Side-Chain Edits in a Minibinder Against Ribosomal Protein bL21

The target was the bacterial large ribosomal subunit protein bL21.

Target sequence: MYAVIKSGGKQYRVSEGDFLKVEKLVGDKGDTVTFDEILMVSKEGAVKIGTPLVEGAKVIGEIMDQDRGPKVFIFKMKRRKGYRKKTGHRQDLTGLKIKEIVV

Starting minibinder: GEEEEFRELAREFFEAAAEAGIISRRKARRTARNQTVDDLLFLLEEMLEALEEQARRNGEPPEEVRRARRLLRRFERLYEREERRRRRRHQ

The predicted pose of the binder on its target:
């Protein structure tokens, strides 16, 4: 059994017990997160598909860490201002353990 | 427009999936109309995986599974074309 959830504008295929990185969520390690935007649930060869969401379905997860994605370096040389720093932007990610798929 | 093409391809895909027995025909039309194109792409890919898994037991995939595969390829090509257009507008 698996579900497709939508979070942070992205879709994820999840099963109970999975660990995955998702777009940053608010919260601290140990916090429980409930996803109610469920696009699809697959169970025993049958698919429940949302129009647009599967009613009554939710996914329960736990935050395992708050991590930073790969760093994108924008190197700025301020020759006129005299600094030689690399500055980067990161996509923040949340490490998530899937605890339960409720249908 | 281009959105109509996406939705028609998705509708035909869901009809093929219903012929293969993994979803109900009633939901096919509503889903194609009500989901976003980005969500449809993800869902079609997951459904084709399910259809292909079901078909592996029989050796050769049935016609409805082969048709679904062709429809998803067409959907993916259209999606890639639209992605390239968006990038050019923003670069």
């Amino acid at each position: 059994m698996y579900a497709v959830i939508k979070s942070g504008g992205k879709q994820y295929r999840v099963s109970e017990g999975d660990f995955l990185k998702v777009e940053k969520l608010v919260g601290d390690k140990g916090d429980t997160v409930t996803f109610d935007e469920i696009l699809m649930v697959s169970k025993e060869g049958a698919v429940k598909i949302g129009t647009p969401l599967v009613e009554g379905a939710k996914v329960i997860g736990e935050i395992m860490d708050q991590d930073r994605g790969p760093k994108v370096f924008i190197f700025k040389m301020k020759r006129r201002k005299g600094y030689r720093k690399k500055t980067g932007h990161r996509q923040d990610l949340t490490g998530l353990k899937i605890k339960e798929i409720v249908v | 427009g281009e959105e109509e093409e996406f939705r028609e391809l998705a509708r035909e895909f869901f009809e093929a999936a219903a012929e293969a027995g993994i979803i109900s025909r009633r939901k096919a039309r509503r889903t194609a109309r009500n989901q976003t194109v980005d969500d449809l792409l993800f869902l079609l890919e997951e459904m084709l995986e399910a259809l292909e898994e079901q078909a592996r037991r029989n050796g050769e995939p049935p016609e409805e599974v082969r048709r679904a595969r062709r429809l998803l390829r067409r959907f993916e090509r259209l999606y890639e074309r639209e992605e390239r257009r968006r990038r050019r507008r923003h670069q």

All structures and changes in binding were predicted computationally, and none was measured in the laboratory.

1. The edit Q35M, in the loop before the binder's third helix, greatly improved predicted binding. Gln35 had hydrogen-bonded to the backbone of target Gly50 and Pro52. Methionine gave up those bonds and lay against target Leu39, Gly50 and Pro52, suggesting that this patch rewarded nonpolar coverage. Binder Ile23, Lys27 and Thr31 gained contacts along target Ile49 to Thr51, although binder Leu43 lost target Val4. This mutant became the parent.

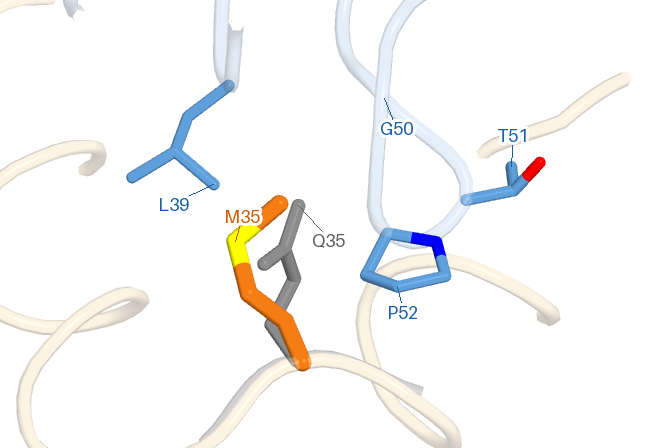
Q35M with target Leu39, Gly50, Thr51 and Pro52, showing the old side chain in gray, the new in orange and target residues in blue. Only one of the repeated predictions is pictured each time, with dashes for its possible hydrogen bonds; some don't hold up in repeat predictions, and the text doesn't count them.

2. Together, R30L in helix 2 and L43P in helix 3 were computed to be highly unfavorable. Arg30 had rested on target Thr51, and Leu43 on target Leu39, Met40 and Ile49, but the mutant could not be placed reliably. Proline may have disrupted its helix, although neither edit was tested alone.

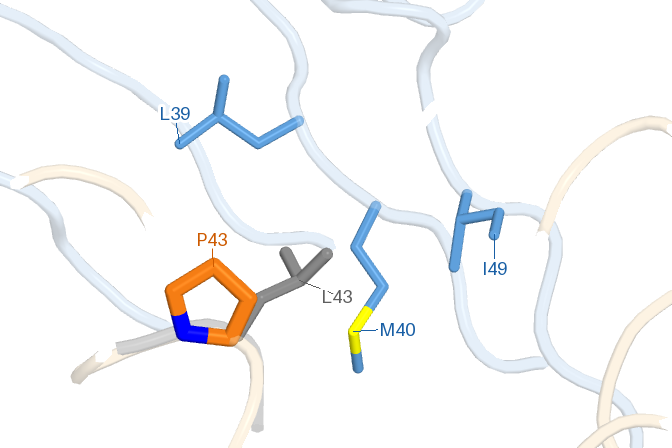
L43P superimposed on the parent's pose, with target Leu39, Met40 and Ile49.

3. R30G gave a poorer predicted binder. Arginine had lain against target Thr51, which glycine scarcely reached. The cost may have reflected this lost contact, glycine's low helix propensity, or both.

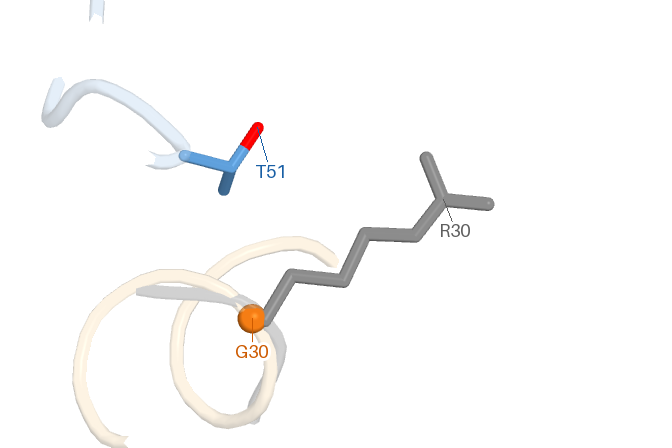
R30G beside target Thr51.

4. Predicted binding improved with L43I and A50E, both in helix 3. Ile43 kept leucine's contacts with target Leu39 and Met40 while exchanging target Ile49 for Val4. Where Ala50 had only grazed target Tyr2, the longer, polar Glu50 hydrogen-bonded to target Tyr2 and Ser42. Either the repacking or the new bonds could have supplied the gain, and both edits were carried forward in the new parent.

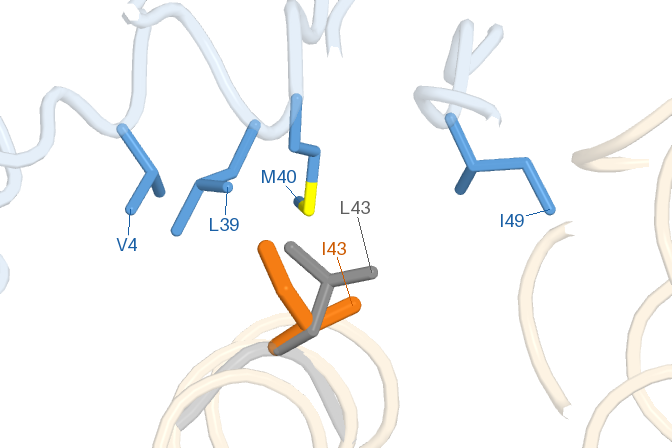
L43I among target Val4, Leu39, Met40 and Ile49.

5. The charge reversal K27E, in helix 2, reduced predicted binding. The side chain moved from target Thr51 to Lys48, plausibly drawn by the opposite charge. Binder Ile23 lost target Ile49, and binder Thr31 lost both its packing and its hydrogen bond with target Gly50. The new contact apparently did not repay this looser hold on the target loop.

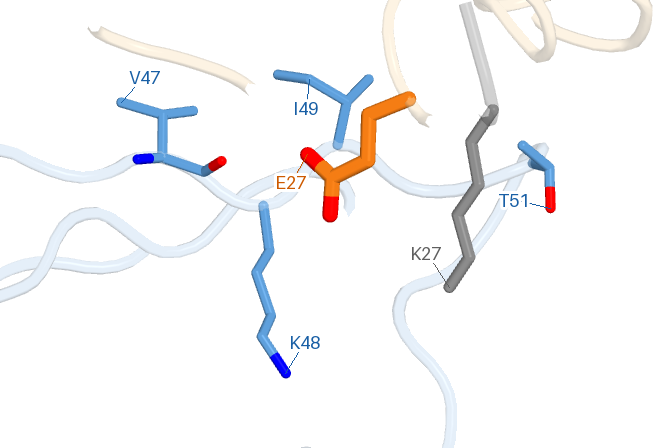
K27E with target Val47, Lys48, Ile49 and Thr51.

6. Combining K27E with R30G produced a much poorer predicted binder. Glu27 again turned to target Lys48, while Gly30 only brushed target Thr51, on which both original side chains had rested. Binder Thr31 also stopped packing against target Gly50. The penalty exceeded that of either edit alone, consistent with the two positions sharing the support of this loop.

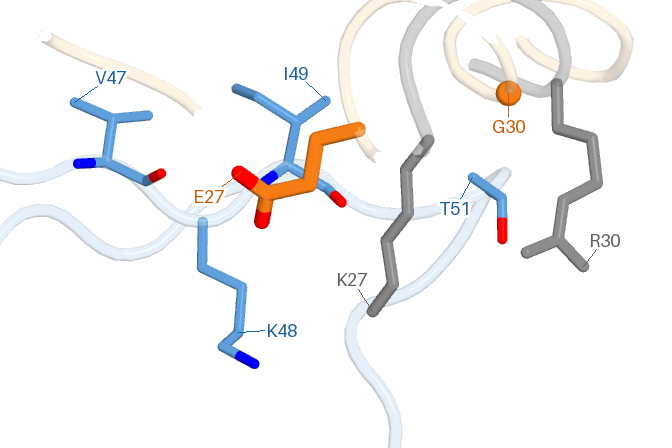
K27E and R30G with target Val47, Lys48, Ile49 and Thr51, the parent superimposed on the mutant's pose.

7. E46L, in helix 3, left predicted binding essentially unchanged, and the parent was retained. Leucine forfeited glutamate's salt bridge to target Arg13 but stayed against that residue and reached target Met40. Binder Glu50 gained packing with target Tyr2, while binder Ile43 lost target Leu39. Added nonpolar contact may have offset the missing charge pair.

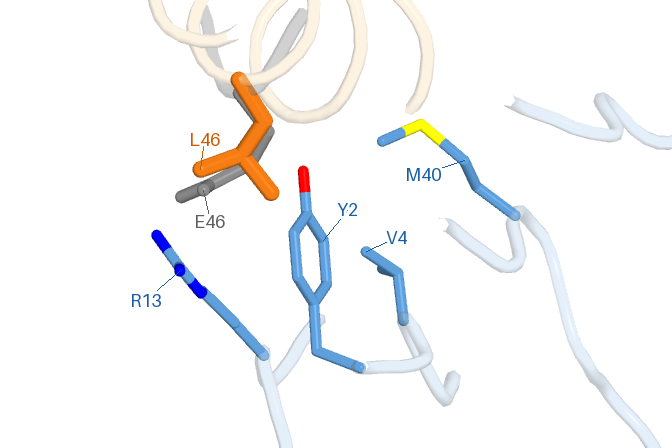
E46L with target Tyr2, Val4, Arg13 and Met40.

8. The pair T31S and G59P was computed to be about neutral and was not kept. In helix 2, Ser31 preserved threonine's contact with target Ile49 and hydrogen bond to the target Gly50 backbone, losing only the packing against Gly50. Threonine's methyl group thus appeared dispensable. Binder loop position 59 made no persistent target contact as either residue.

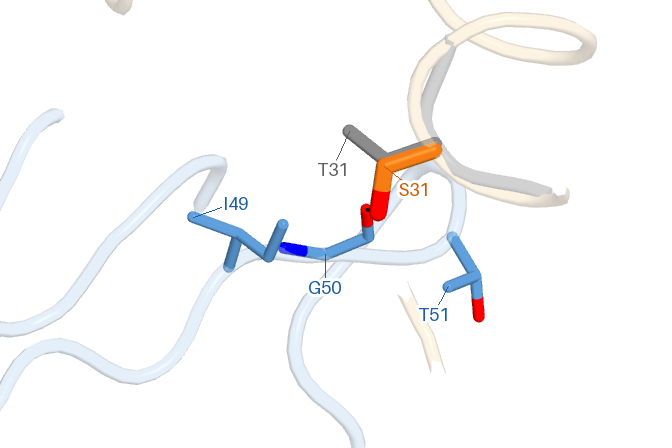
T31S beside target Ile49, Gly50 and Thr51.

9. With D38F and E50I, both in helix 3, predicted binding stayed about level and the parent stood. Asp38 had hardly met target Gln11, whereas Phe38 packed against it and formed a backbone hydrogen bond. Ile50 lost the bonds to target Tyr2 and Ser42 and made only glancing contacts. Binder Glu46 acquired a hydrogen bond to target Tyr2, while some packing against target Tyr12 and Arg13 disappeared. Gains and losses may have cancelled.

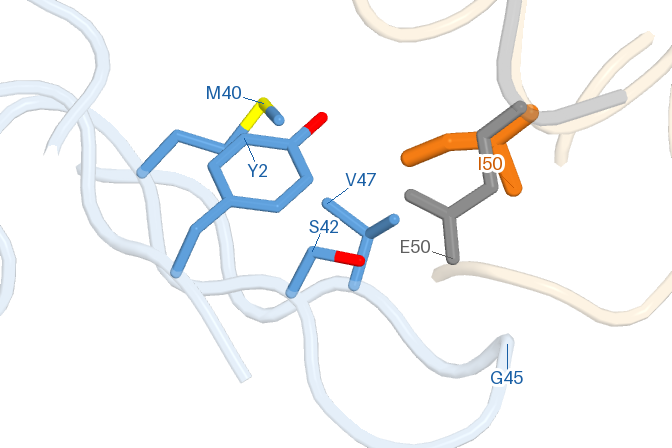
E50I with target Tyr2, Met40, Ser42, Gly45 and Val47.

10. F14M in helix 1 and I22L in the following loop made no appreciable difference to predicted binding, and neither was adopted. Met14 lacked phenylalanine's contact with target Ile49. Leu22 packed against target Val47 in place of Ile22's backbone-to-backbone hydrogen bond. Binder Glu50 also reached that valine, while binder Ile23 and Thr31 shed some packing, suggesting that this edge tolerated rearrangement.

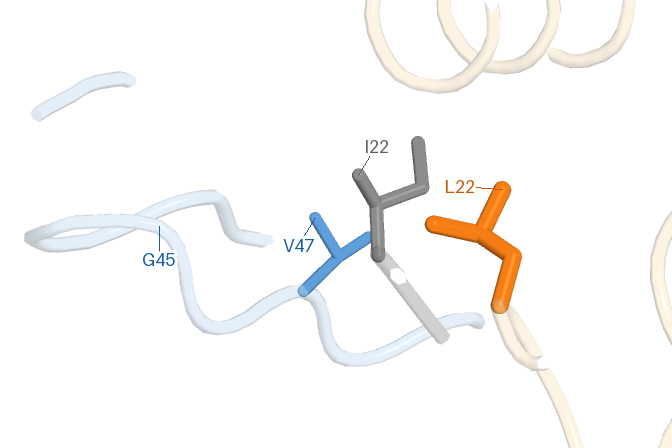
I22L beside target Gly45 and Val47.

11. The mutant carrying K27Q and E46M was a poorer predicted binder. Gln27 left target Thr51 to hydrogen-bond with the backbone of target Val47 and Ile49. Binder Phe14 and Ile23 lost target Ile49, and binder Thr31 lost its bond to target Gly50. Met46 traded the salt bridge with target Arg13 for contact with target Met40, much as the tolerated leucine had, making K27Q the likelier cause.

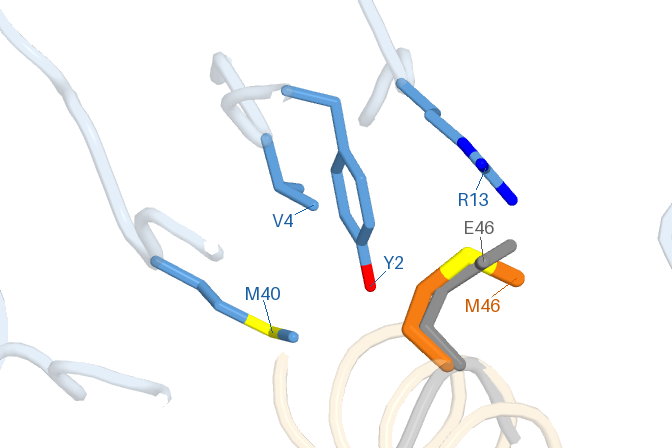
E46M with target Tyr2, Val4, Arg13 and Met40, the parent superimposed on the mutant's pose.

12. K27M with F42Y sharply reduced predicted binding. Met27 lay on target Ile49 instead of Thr51, and binder Thr31 lost its hold on target Gly50. In helix 3, Tyr42 retained phenylalanine's contacts with target Val4, Gln11 and Tyr12 and added a hydrogen bond to the target Arg13 backbone. The lost contacts pointed toward position 27, although a cost of burying the tyrosine hydroxyl could not be excluded.

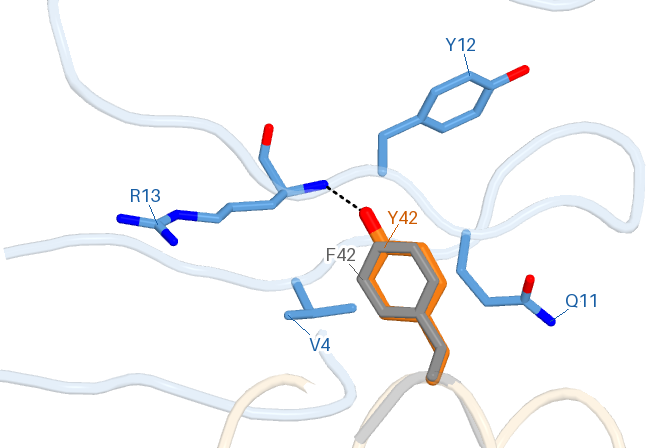
F42Y with target Val4, Gln11, Tyr12 and Arg13, the parent superimposed on the mutant's pose.

13. Pairing K27E with M35F was computed to be strongly unfavorable. Glu27 exchanged target Thr51 for a hydrogen bond to the target Ile49 backbone, and binder Thr31 again disengaged from target Gly50. Phe35 kept methionine's partners and added target Ile49. The contacts did not explain why this mutant fared worse than K27E alone.

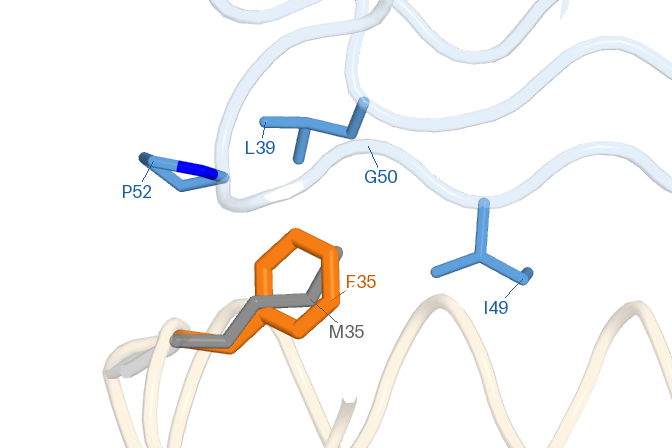
M35F with target Leu39, Ile49, Gly50 and Pro52, the parent superimposed on the mutant's pose.

14. D39E and E49W, in helix 3, together reduced predicted binding. Glu39 preserved aspartate's salt bridge to target Lys6 but touched target Gln11 without the former hydrogen bond, perhaps because it was too long. Glu49 had skimmed target Arg13, and Trp49 found no lasting partner. Binder Met47 also lost target Ile49. The two edits' effects could not be separated.

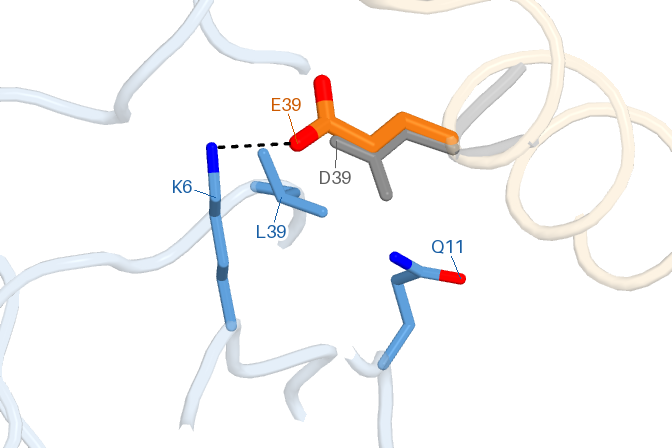
D39E with target Lys6, Gln11 and Leu39.

15. T31F and D39V yielded a far poorer predicted binder, with no dependable placement on the target. Phenylalanine removed the hydroxyl and added bulk where Thr31 had bonded to target Gly50. Valine could reproduce neither Asp39's salt bridge to target Lys6 nor its hydrogen bond to target Gln11. Either change might have been responsible.

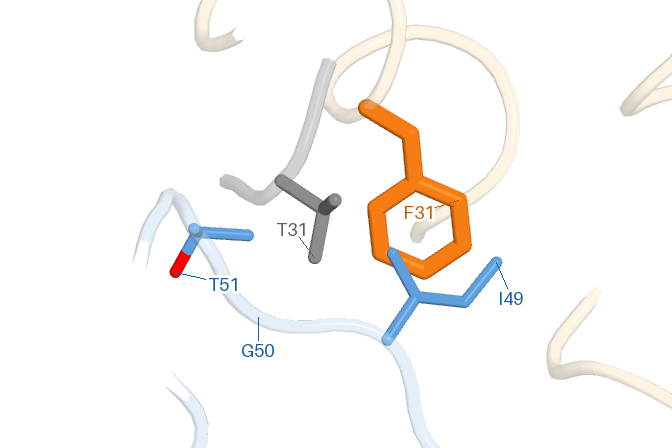
T31F beside target Ile49, Gly50 and Thr51.

16. The combination of I22M and R30Y was computed to be unfavorable. Met22 kept the backbone hydrogen bond to target Val47 and added packing there, while Tyr30 rested on target Thr51 as arginine had. Binder Thr31 lost its packing against target Gly50, but that had also happened in neutral mutants, so the contacts left the decline unexplained.

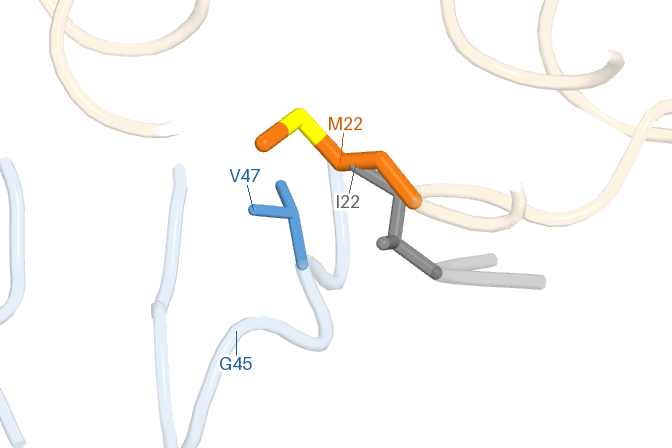
I22M beside target Gly45 and Val47.

17. I23V with the reversion M35Q greatly reduced predicted binding. The shorter loop residue Val23 kept target Ile49 but lost Val47. Gln35 recovered its hydrogen bonds to the backbone of target Gly50 and Pro52 while surrendering packing against target Leu39 and Gly50. This mirrored the first mutant and implicated the loss of methionine, though I23V may have contributed.

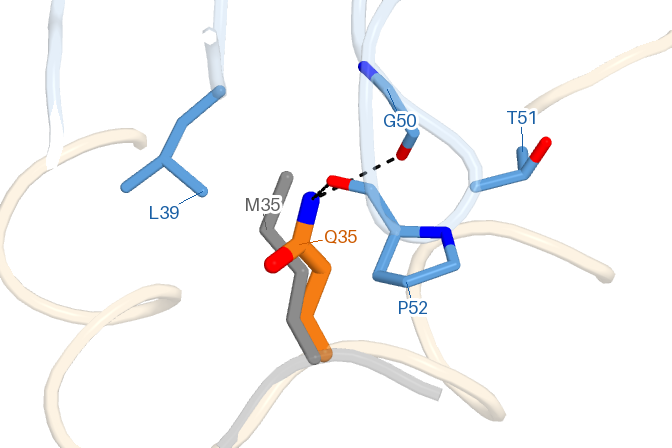
M35Q with target Leu39, Gly50, Thr51 and Pro52.

18. Introducing F42H and E50K made a much poorer predicted binder. The smaller, more polar His42 hydrogen-bonded to target Gln11 but lacked phenylalanine's contacts with target Val4 and Tyr12. Lys50 lay against target Gly45, without the bonds to target Tyr2 and Ser42. Because mutant 9 had tolerated losing those bonds, reduced aromatic packing or the new positive charge seemed likelier explanations.

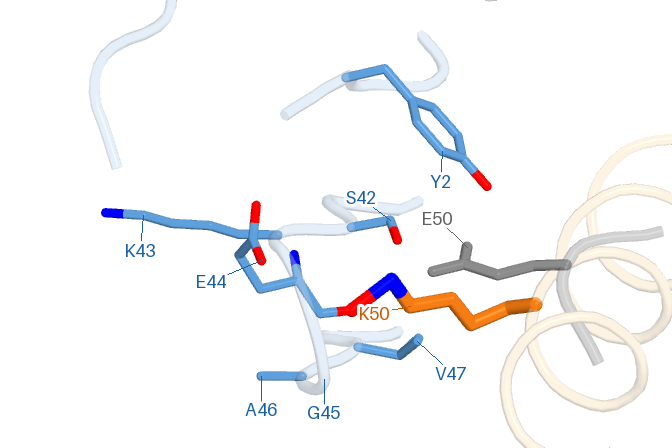
E50K with target Tyr2 and Ser42 through Val47.

19. The single edit D39I was computed to be highly unfavorable, and the binder's position became uncertain. Asp39 had paired with target Lys6, hydrogen-bonded to target Gln11 and touched target Leu39. A branched hydrocarbon could supply neither polar interaction. Alongside the valine and glutamate mutants, this suggested a preference for a short acidic side chain.

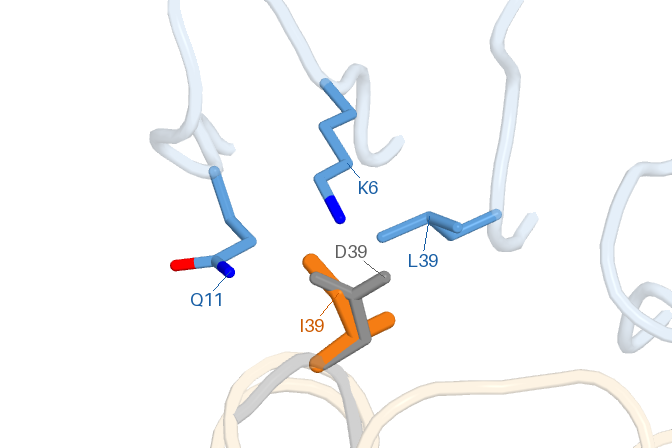
D39I superimposed on the parent's pose, with target Lys6, Gln11 and Leu39.

The best design was mutant 4, which carried Q35M, L43I and A50E. It was a far better predicted binder than the starting design, and its interface was modelled with confidence.

Final sequence: GEEEEFRELAREFFEAAAEAGIISRRKARRTARNMTVDDLLFILEEMLEELEEQARRNGEPPEEVRRARRLLRRFERLYEREERRRRRRHQ

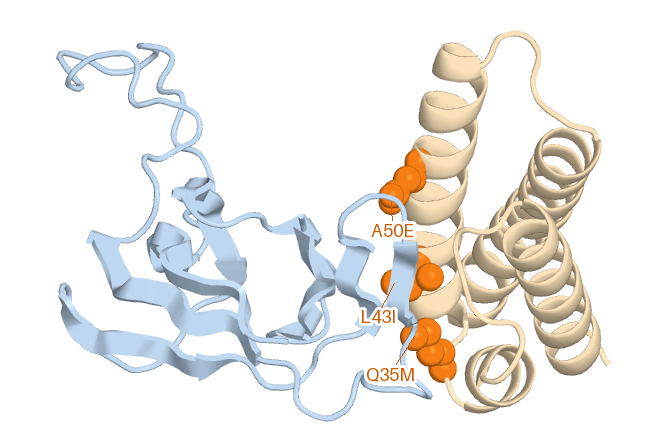
The final complex, with the target in pale blue, the binder in pale orange and side chains that differ from the start as orange spheres.

Overall, the predictions favored nonpolar coverage of the target's strands and adjoining loop, bordered by specific polar contacts. The clearest preferences were for methionine at binder position 35, over target Leu39, Gly50 and Pro52, and aspartate at binder position 39, facing target Lys6 and Gln11. Binder Phe42, Ile43 and Met47 supplied hydrophobic packing across target Val4, Tyr12, Leu39, Met40 and Ile49. Binder Glu50 added hydrogen bonds to target Tyr2 and Ser42, though its benefit was never separated from that of Ile43. In helix 2, the predictions favored binder Lys27 and Arg30 against target Thr51, with a small hydroxyl residue at position 31 bonding to target Gly50.

Binder position 46 accepted leucine, and positions 14 and 22 tolerated a pair of hydrophobic replacements. The changes to avoid, on these predictions, were replacing Lys27 or Arg30, returning glutamine to position 35 and placing a branched hydrocarbon at position 39. Proline at 43, phenylalanine at 31 and polar rings at 42 were also suspect, although each was tested only alongside another edit.